# Side-chain substitutions in a nanobody against ribonuclease VapC

The target is the archaeal ribonuclease VapC, or possibly one domain of it.

Target sequence: MTVIDTNVLVYAVLRDSEFNEGARRLLASLERWVVPSIVLYELYWFFREEGYGGEEINAVISSILRSPRTKVVGDGGKYTKRALELTKNPKRFNDMVILATAQDFGRLATYDKKLRRDAERLGIDLLP

Starting nanobody, numbered sequentially along the chain: QVQLQESGGGLVQAGGSLRLSCAASGSDFGVPIMGWYRQAPGKLRELVAAIASDGTKNYADSVKGRFTISRDNAKNTVYLQMNSLKAEDTAVYYCNALDNDWELALLYWGQGTQVTVSS

In silico complex, binder last:
Amino acid sequence: MTVIDTNVLVYAVLRDSEFNEGARRLLASLERWVVPSIVLYELYWFFREEGYGGEEINAVISSILRSPRTKVVGDGGKYTKRALELTKNPKRFNDMVILATAQDFGRLATYDKKLRRDAERLGIDLLP
Amino acid sequence: QVQLQESGGGLVQAGGSLRLSCAASGSDFGVPIMGWYRQAPGKLRELVAAIASDGTKNYADSVKGRFTISRDNAKNTVYLQMNSLKAEDTAVYYCNALDNDWELALLYWGQGTQVTVSS
């Protein structure tokens, strides 16, 4: 199963993004989307900081939650504890929570070059 | 695939009115949410007004009482009536739409139309 990073969902939702078609094809190729709760929170705040209205943000998040492919994964403290051990730069803590979650699922979808490098070092398979 | 075409922008004196239109094409069943955003030079894009297909409306506080959003679902067209215009309303106005015809929501933007309010 594949853990989905925030930027994949951002690109898949924004039609005018240069990565839109690629992100949508990637997501369509997967039977399941493992979505950490922190990714949903980041997605909400990303659109809020980009100036989107609450109804559009709610519709975006709801479309992800309604998808039959979506498996939302809570933390329960496990991934936070692992992320604290992985974090060298505190600014990257959220990325380490996502990485820690991907260690349990074996694959990570992300366009973030730093996070991809971290995943490779931990033997996590990458998409694209 | 949805395409958005804005019209109705231009130059207007402070206190004046303009009506913007945005037509959506390429959606088989209508567009659940349409709206207007604006961006002034050097500023972030901000919501002006949004309207759902059921008629539910939402406005930015800065435009309440002056702007009215409406839509014609048969034409997939959204309108923004802008009254009592002020210099601070000067911006590029962008139509946007949210479409649910794929498994995830997809957000579309128009090319924008300039509104300039002179004093």

All structures and binding effects described here are computed predictions, not measurements.

## I33T

The predicted outcome of I33T is a loss in engagement of the target. In the starting design, Ile33 of the nanobody's CDR1 rests against Glu55 and Glu56, neighbours in a target helix. Threonine in its place makes no lasting contact with VapC.

Although glutamate ends in a charge, its methylene groups offer a surface for nonpolar packing. Threonine keeps the β-branch of isoleucine but is shorter and more polar, and it probably cannot cover that surface. Ile33 stays.

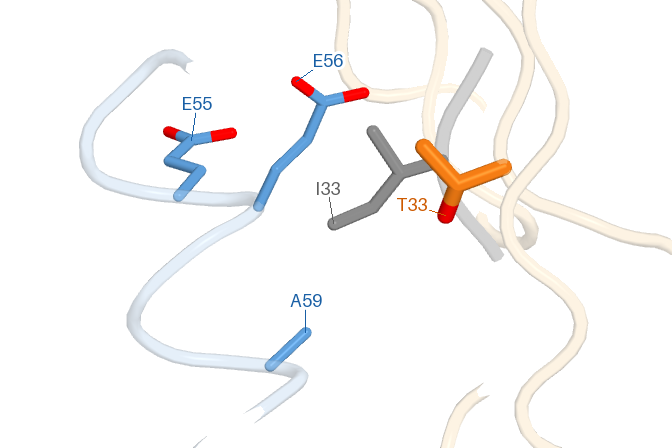
I33T beside the target's Glu55, Glu56 and Ala59, with the old side chain in gray, the new one in orange and target residues in blue. The close-ups each come from a single predicted structure, whose polar contacts are dashed; the description keeps to bonds found in a majority of the models.

## W102R

With W102R, the nanobody is expected to bind better than the starting design. Trp102, in CDR3, lies against the target's Arg24 and Ala28. Arginine gives up this packing and places a positive charge near that of Arg24, which would ordinarily be unfavorable.

The local contacts therefore do not explain the gain. One clue lies nearby, where the binder's Leu104 leaves the target's Trp33 and settles against Ala12 and Val13. Removing the bulky indole may let the loop sit more comfortably. W102R is carried forward.

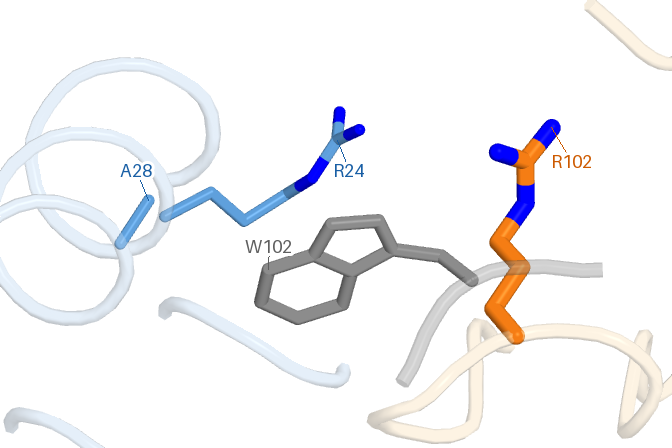
W102R with the target's Arg24 and Ala28.

## L98H

After L98H, the modelled interface is far less stable than that of the best design so far. Leu98, in CDR3, touches the helical target residues Glu56 and Ala59. With histidine there, no reliable binding arrangement emerges, so no new contacts can be described.

A flat, polar imidazole is plausibly a poor match for a surface made of an alanine methyl group and the stem of a glutamate. Leu98 is retained.

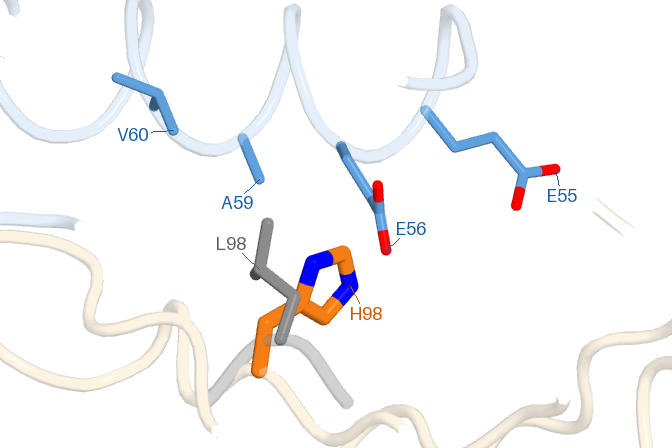
L98H with the target's Glu55, Glu56, Ala59 and Val60.

## E103D

A binder carrying E103D is predicted to underperform the best design so far. Glu103 of CDR3 reaches a target loop, where it leans on Ser67, hydrogen bonds to it and forms a salt bridge with Arg69. Aspartate preserves the salt bridge but loses Ser67. Elsewhere, the binder's Leu98 slips away from the target's Glu56.

The charge is unchanged, so the loss probably comes from reach: glutamate's extra methylene lets it engage both loop residues at once. The substitution is dropped.

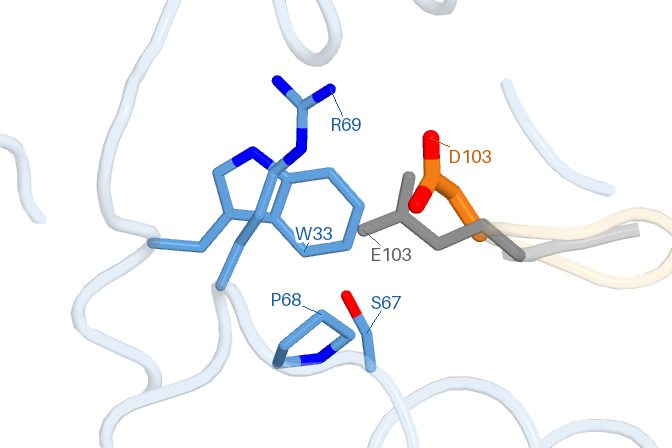
E103D with the target's Trp33, Ser67, Pro68 and Arg69.

## L107I

For L107I, the computed result is improved engagement of the target. Residue 107 of CDR3 forms main-chain hydrogen bonds with the backbone of the target's Val13 and Arg15, while its leucine side chain nestles among Val13, Leu14, Phe47 and Tyr52. Isoleucine keeps all of these interactions except the contact with Phe47.

No added contact accounts for the improvement. Because β-branched residues favor an extended main chain, isoleucine may steady the backbone pairing while still suiting the hydrophobic surroundings. The best design so far becomes W102R/L107I.

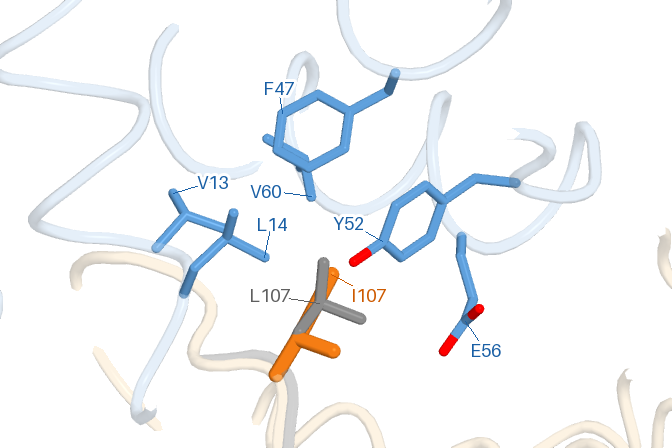
L107I with the target's Val13, Leu14, Phe47, Tyr52, Glu56 and Val60.

## L106I

The L106I design is predicted to bind about as well as the best design so far. Leu106, also in CDR3, contacts the target's Val13, Arg15 and Arg24. Isoleucine loses Val13 but remains against both arginines.

Arginine has a long aliphatic stem, and either isomer seems able to supply the nonpolar bulk that fits against it. The Val13 contact appears dispensable at this position. With no clear gain, Leu106 is kept.

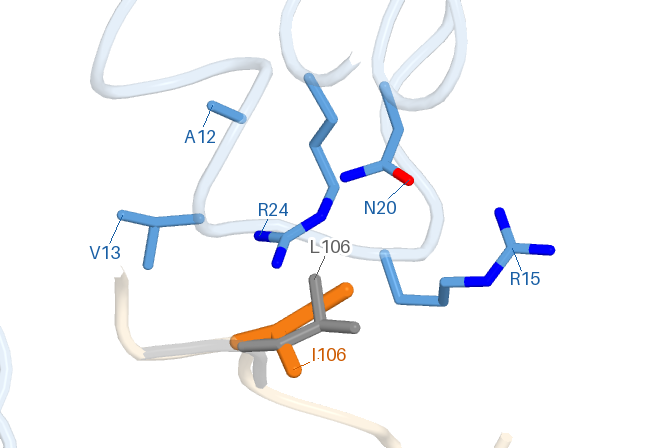
L106I with the target's Ala12, Val13, Arg15, Asn20 and Arg24.

## L98P

L98P leaves the predicted interface much less stable. The binder's Leu98 again starts out against Glu56 and Ala59 of the target, and the proline design yields no dependable model of the complex.

Proline is largely nonpolar, but its ring folds back onto the main chain, shortening its reach and restricting the backbone near the base of CDR3. Together with the histidine result, this suggests that the site depends on leucine's shape as well as its hydrophobicity. Leucine remains in place.

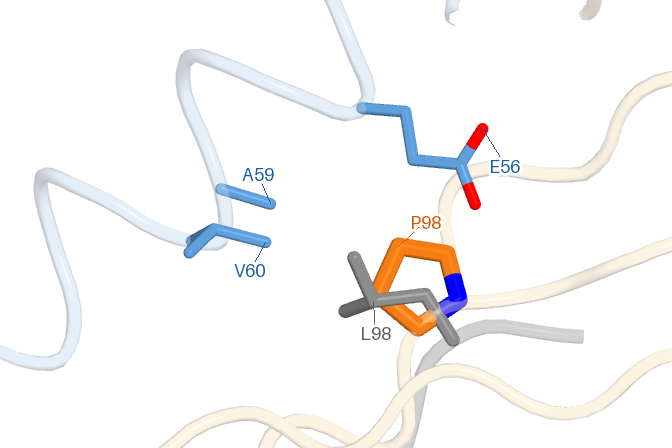
L98P with the target's Glu56, Ala59 and Val60.

## L104F

With L104F included, the nanobody is expected to fall short of the best design so far. Leu104 of CDR3 sits against the target's Val13 and Ile64. Phenylalanine keeps Val13, loses Ile64 and spreads across Ala12, Leu27, Trp33 and Ser63.

The effects extend across the interface. The binder's Arg45 gains a hydrogen bond to the backbone of the target's Glu50, and its Asp101 gains a salt bridge with Arg24. However, the binder's Glu103 loses its contact with Trp33 and its hydrogen bond to Ser67, and Asn58 loses its hydrogen bond to the target's Glu55. The larger ring may fit only by displacing other parts of the nanobody, so touching more residues need not mean fitting better. Leu104 stays.

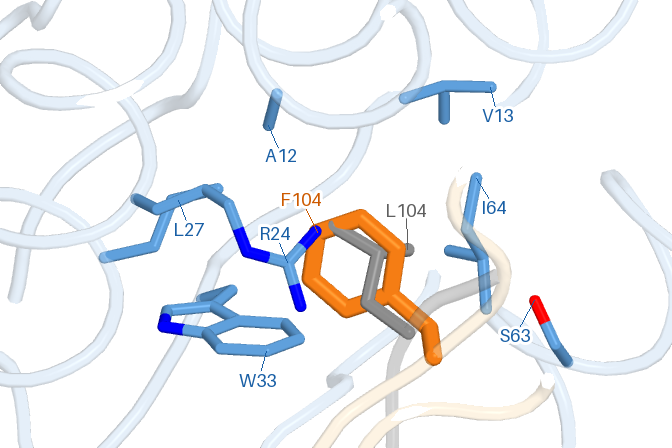
L104F with the target's Ala12, Val13, Arg24, Leu27, Trp33, Ser63 and Ile64.

## L98M

The modelled effect of L98M is weaker engagement of the target. Methionine meets the same target residues as Leu98, namely Glu56 and Ala59, so the contacts alone do not account for the decline.

An unbranched, flexible chain may fill the space less snugly and lose more freedom on binding. Methionine does resemble leucine more than histidine or proline does, which is consistent with its milder penalty. The substitution is not adopted.

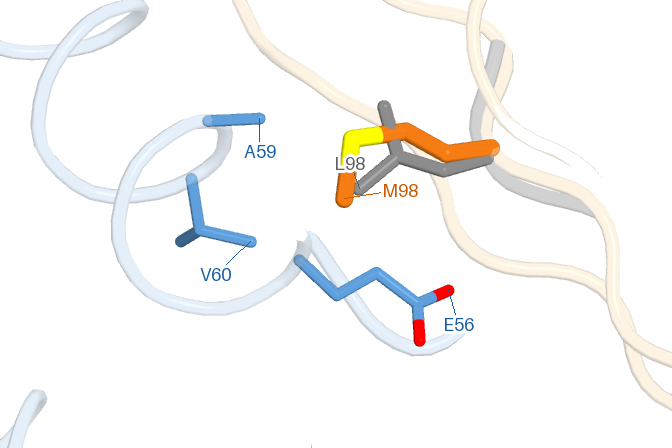
L98M with the target's Glu56, Ala59 and Val60.

## I107P

The I107P design is predicted to bind far worse than the best design so far. The binder's Ile107 pairs through its main chain with the target's Val13 and Arg15, and its side chain lies against Val13, Leu14 and Tyr52. With proline, the complex cannot be modelled with confidence.

Proline has no amide hydrogen to donate and cannot take up a fully extended conformation. It probably disrupts the backbone pairing that both leucine and isoleucine support. Ile107 is retained.

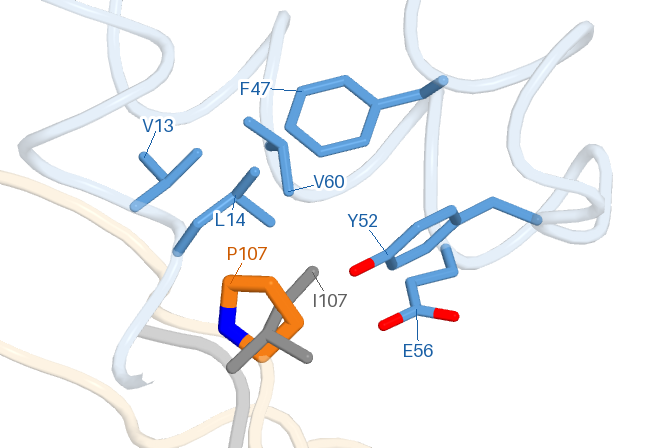
I107P with the target's Val13, Leu14, Phe47, Tyr52, Glu56 and Val60.

## N58V

After N58V, the computed interface is more stable than before. Asn58, in CDR2, hydrogen bonds to the target's Glu55, and valine replaces that bond with packing against the same residue. In CDR3, the binder's Asn100 also gains a hydrogen bond to the target's Arg66.

A hydrogen bond to glutamate must compete with water and may be worth little, whereas valine can shield the glutamate's methylene groups. The gain could come from this packing, from the new bond to Arg66, or from both. The best design so far is now W102R/L107I/N58V.

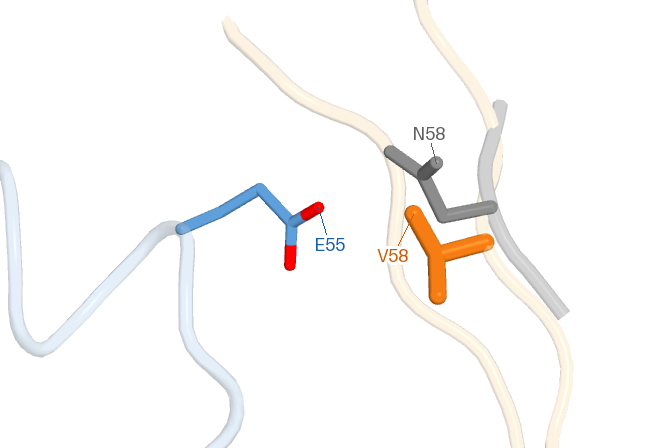
N58V with the target's Glu55.

## L106T

A nanobody with L106T is expected to lag far behind the best design so far. The binder's Leu106 rests against the target's Arg15 and Arg24. Threonine still touches Arg15 but exchanges the packing on Arg24 for a hydrogen bond.

The rest of CDR3 shifts too. Asp101 forms a salt bridge with the target's Arg24, Ile107 reaches Val60, and Arg102 moves away from the like charge of Arg24. Against these apparent gains, the binder's Glu103 loses its contact with Trp33 and its hydrogen bond to Ser67. Since isoleucine is tolerated here, β-branching is unlikely to be the problem, and the loss of nonpolar bulk is the more probable cause. Leu106 stays.

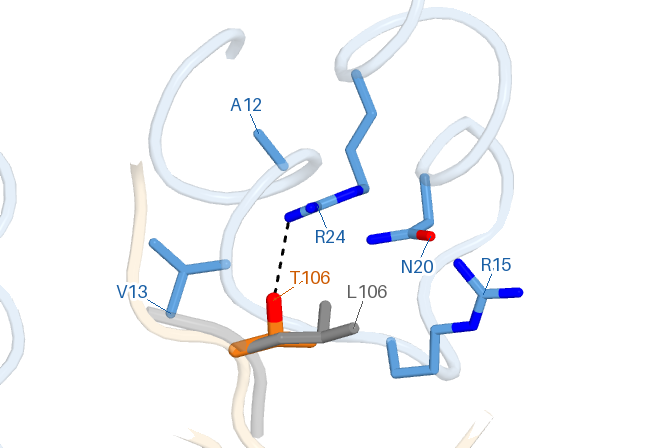
L106T with the target's Ala12, Val13, Arg15, Asn20 and Arg24.

## E103D revisited

Made in the current background, E103D is again predicted to reduce engagement of the target. The binder's Glu103 now lies along the target's Trp33, Ser67 and Arg69, with a hydrogen bond to Ser67 and a salt bridge to Arg69. Aspartate keeps only the salt bridge.

The binder's Arg102 also draws away from the target's Arg24, but any relief of repulsion seems insufficient to compensate. A similar loss in two backgrounds strengthens the inference that side-chain length matters here. Glu103 is kept.

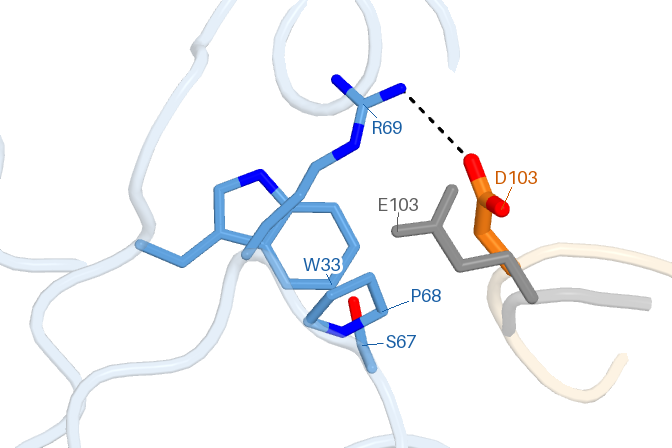
E103D in the later background, with the target's Trp33, Ser67, Pro68 and Arg69.

## N100L

Predicted binding with N100L is far poorer than that of the best design so far. Asn100 of CDR3 hydrogen bonds to Arg66, in a target helix. Leucine cannot make this bond and instead touches the target's Ala59.

A nonpolar contact with alanine seems a poor substitute for a polar partner to arginine. The bond may not be the whole explanation, since earlier designs lack it, and asparagine could also help shape the CDR3 loop. The substitution is discarded.

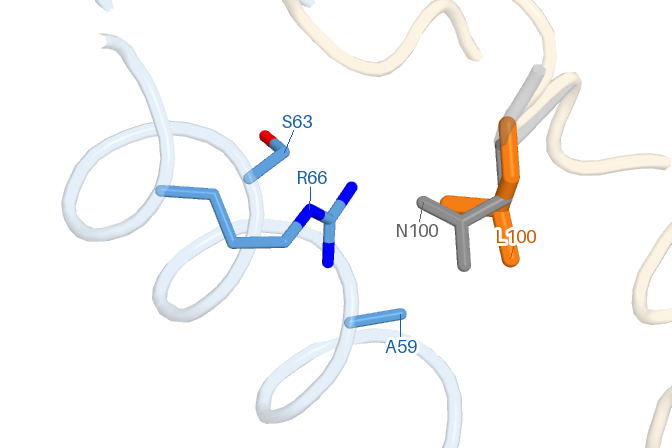
N100L with the target's Ala59, Ser63 and Arg66.

## Y108D

Y108D makes the modelled interface less stable. Tyr108, at the end of CDR3, lies against Arg15 in a target loop. Aspartate maintains contact with Arg15 and adds a salt bridge, and the binder's Gln1 also comes to rest on that arginine. Meanwhile, the binder's Asn100 loses its hydrogen bond to the target's Arg66.

An aromatic ring offers arginine a broad face, while a salt bridge carries the cost of stripping water from charged groups. That trade, or the lost bond to Arg66, may explain why complementary charge does not help. Tyr108 remains.

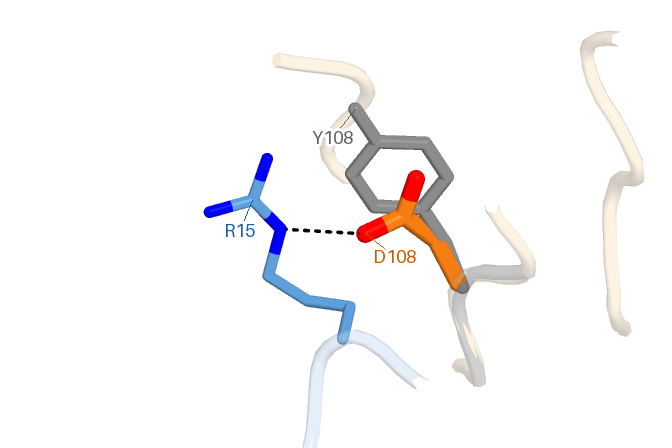
Y108D with the target's Arg15.

## The resulting design

The best design overall is W102R/L107I/N58V. It is predicted to bind far better than the starting nanobody, and its interface is modelled with confidence.

Final sequence: QVQLQESGGGLVQAGGSLRLSCAASGSDFGVPIMGWYRQAPGKLRELVAAIASDGTKVYADSVKGRFTISRDNAKNTVYLQMNSLKAEDTAVYYCNALDNDRELALIYWGQGTQVTVSS

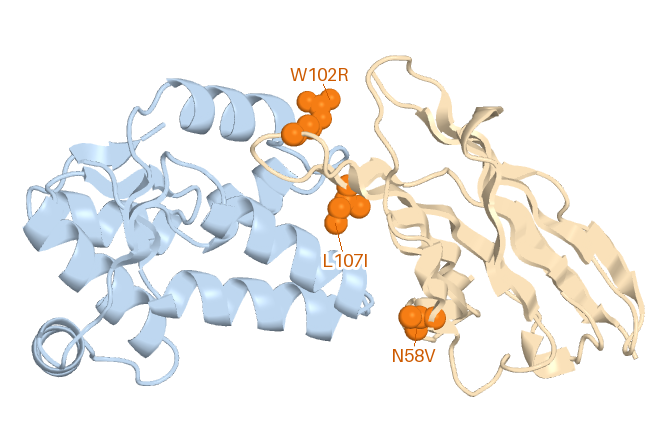
The whole final complex, with the target in pale blue, the binder in pale orange and the side chains that differ from the start as orange spheres.

## What VapC asks of a binder

The predictions favor an interface carried mainly by CDR3. Binder position 107 needs a main chain that can pair with the target's Val13 and Arg15 and a hydrophobic side chain against Leu14 and Tyr52, with isoleucine preferred to leucine. Beside it, the models favor leucine or isoleucine at 106, leucine over phenylalanine at 104, and tyrosine over aspartate at 108. Arginine does better than tryptophan at 102, for reasons that remain uncertain.

Along the target helix bearing Glu55, Glu56 and Ala59, the predictions favor branched aliphatic side chains on the binder: Ile33, Val58 and especially Leu98. The favored polar residues are the binder's Asn100, facing Arg66, and Glu103, which is long enough to reach both Ser67 and Arg69. Other binder residues contribute but are untested: Tyr37 and Asn96 hydrogen bond to the target's Glu56, Ala105 meets Val60 and Ser63, and Trp109 engages Asp16 and Tyr52.

The predictions argue against proline at binder positions 98 and 107, histidine or methionine at 98, leucine at 100 and a shorter acid at 103. They also disfavor small polar residues at 33, 106 and 108, where broad packing against the target's charged side chains appears to be worth more than a new hydrogen bond or salt bridge.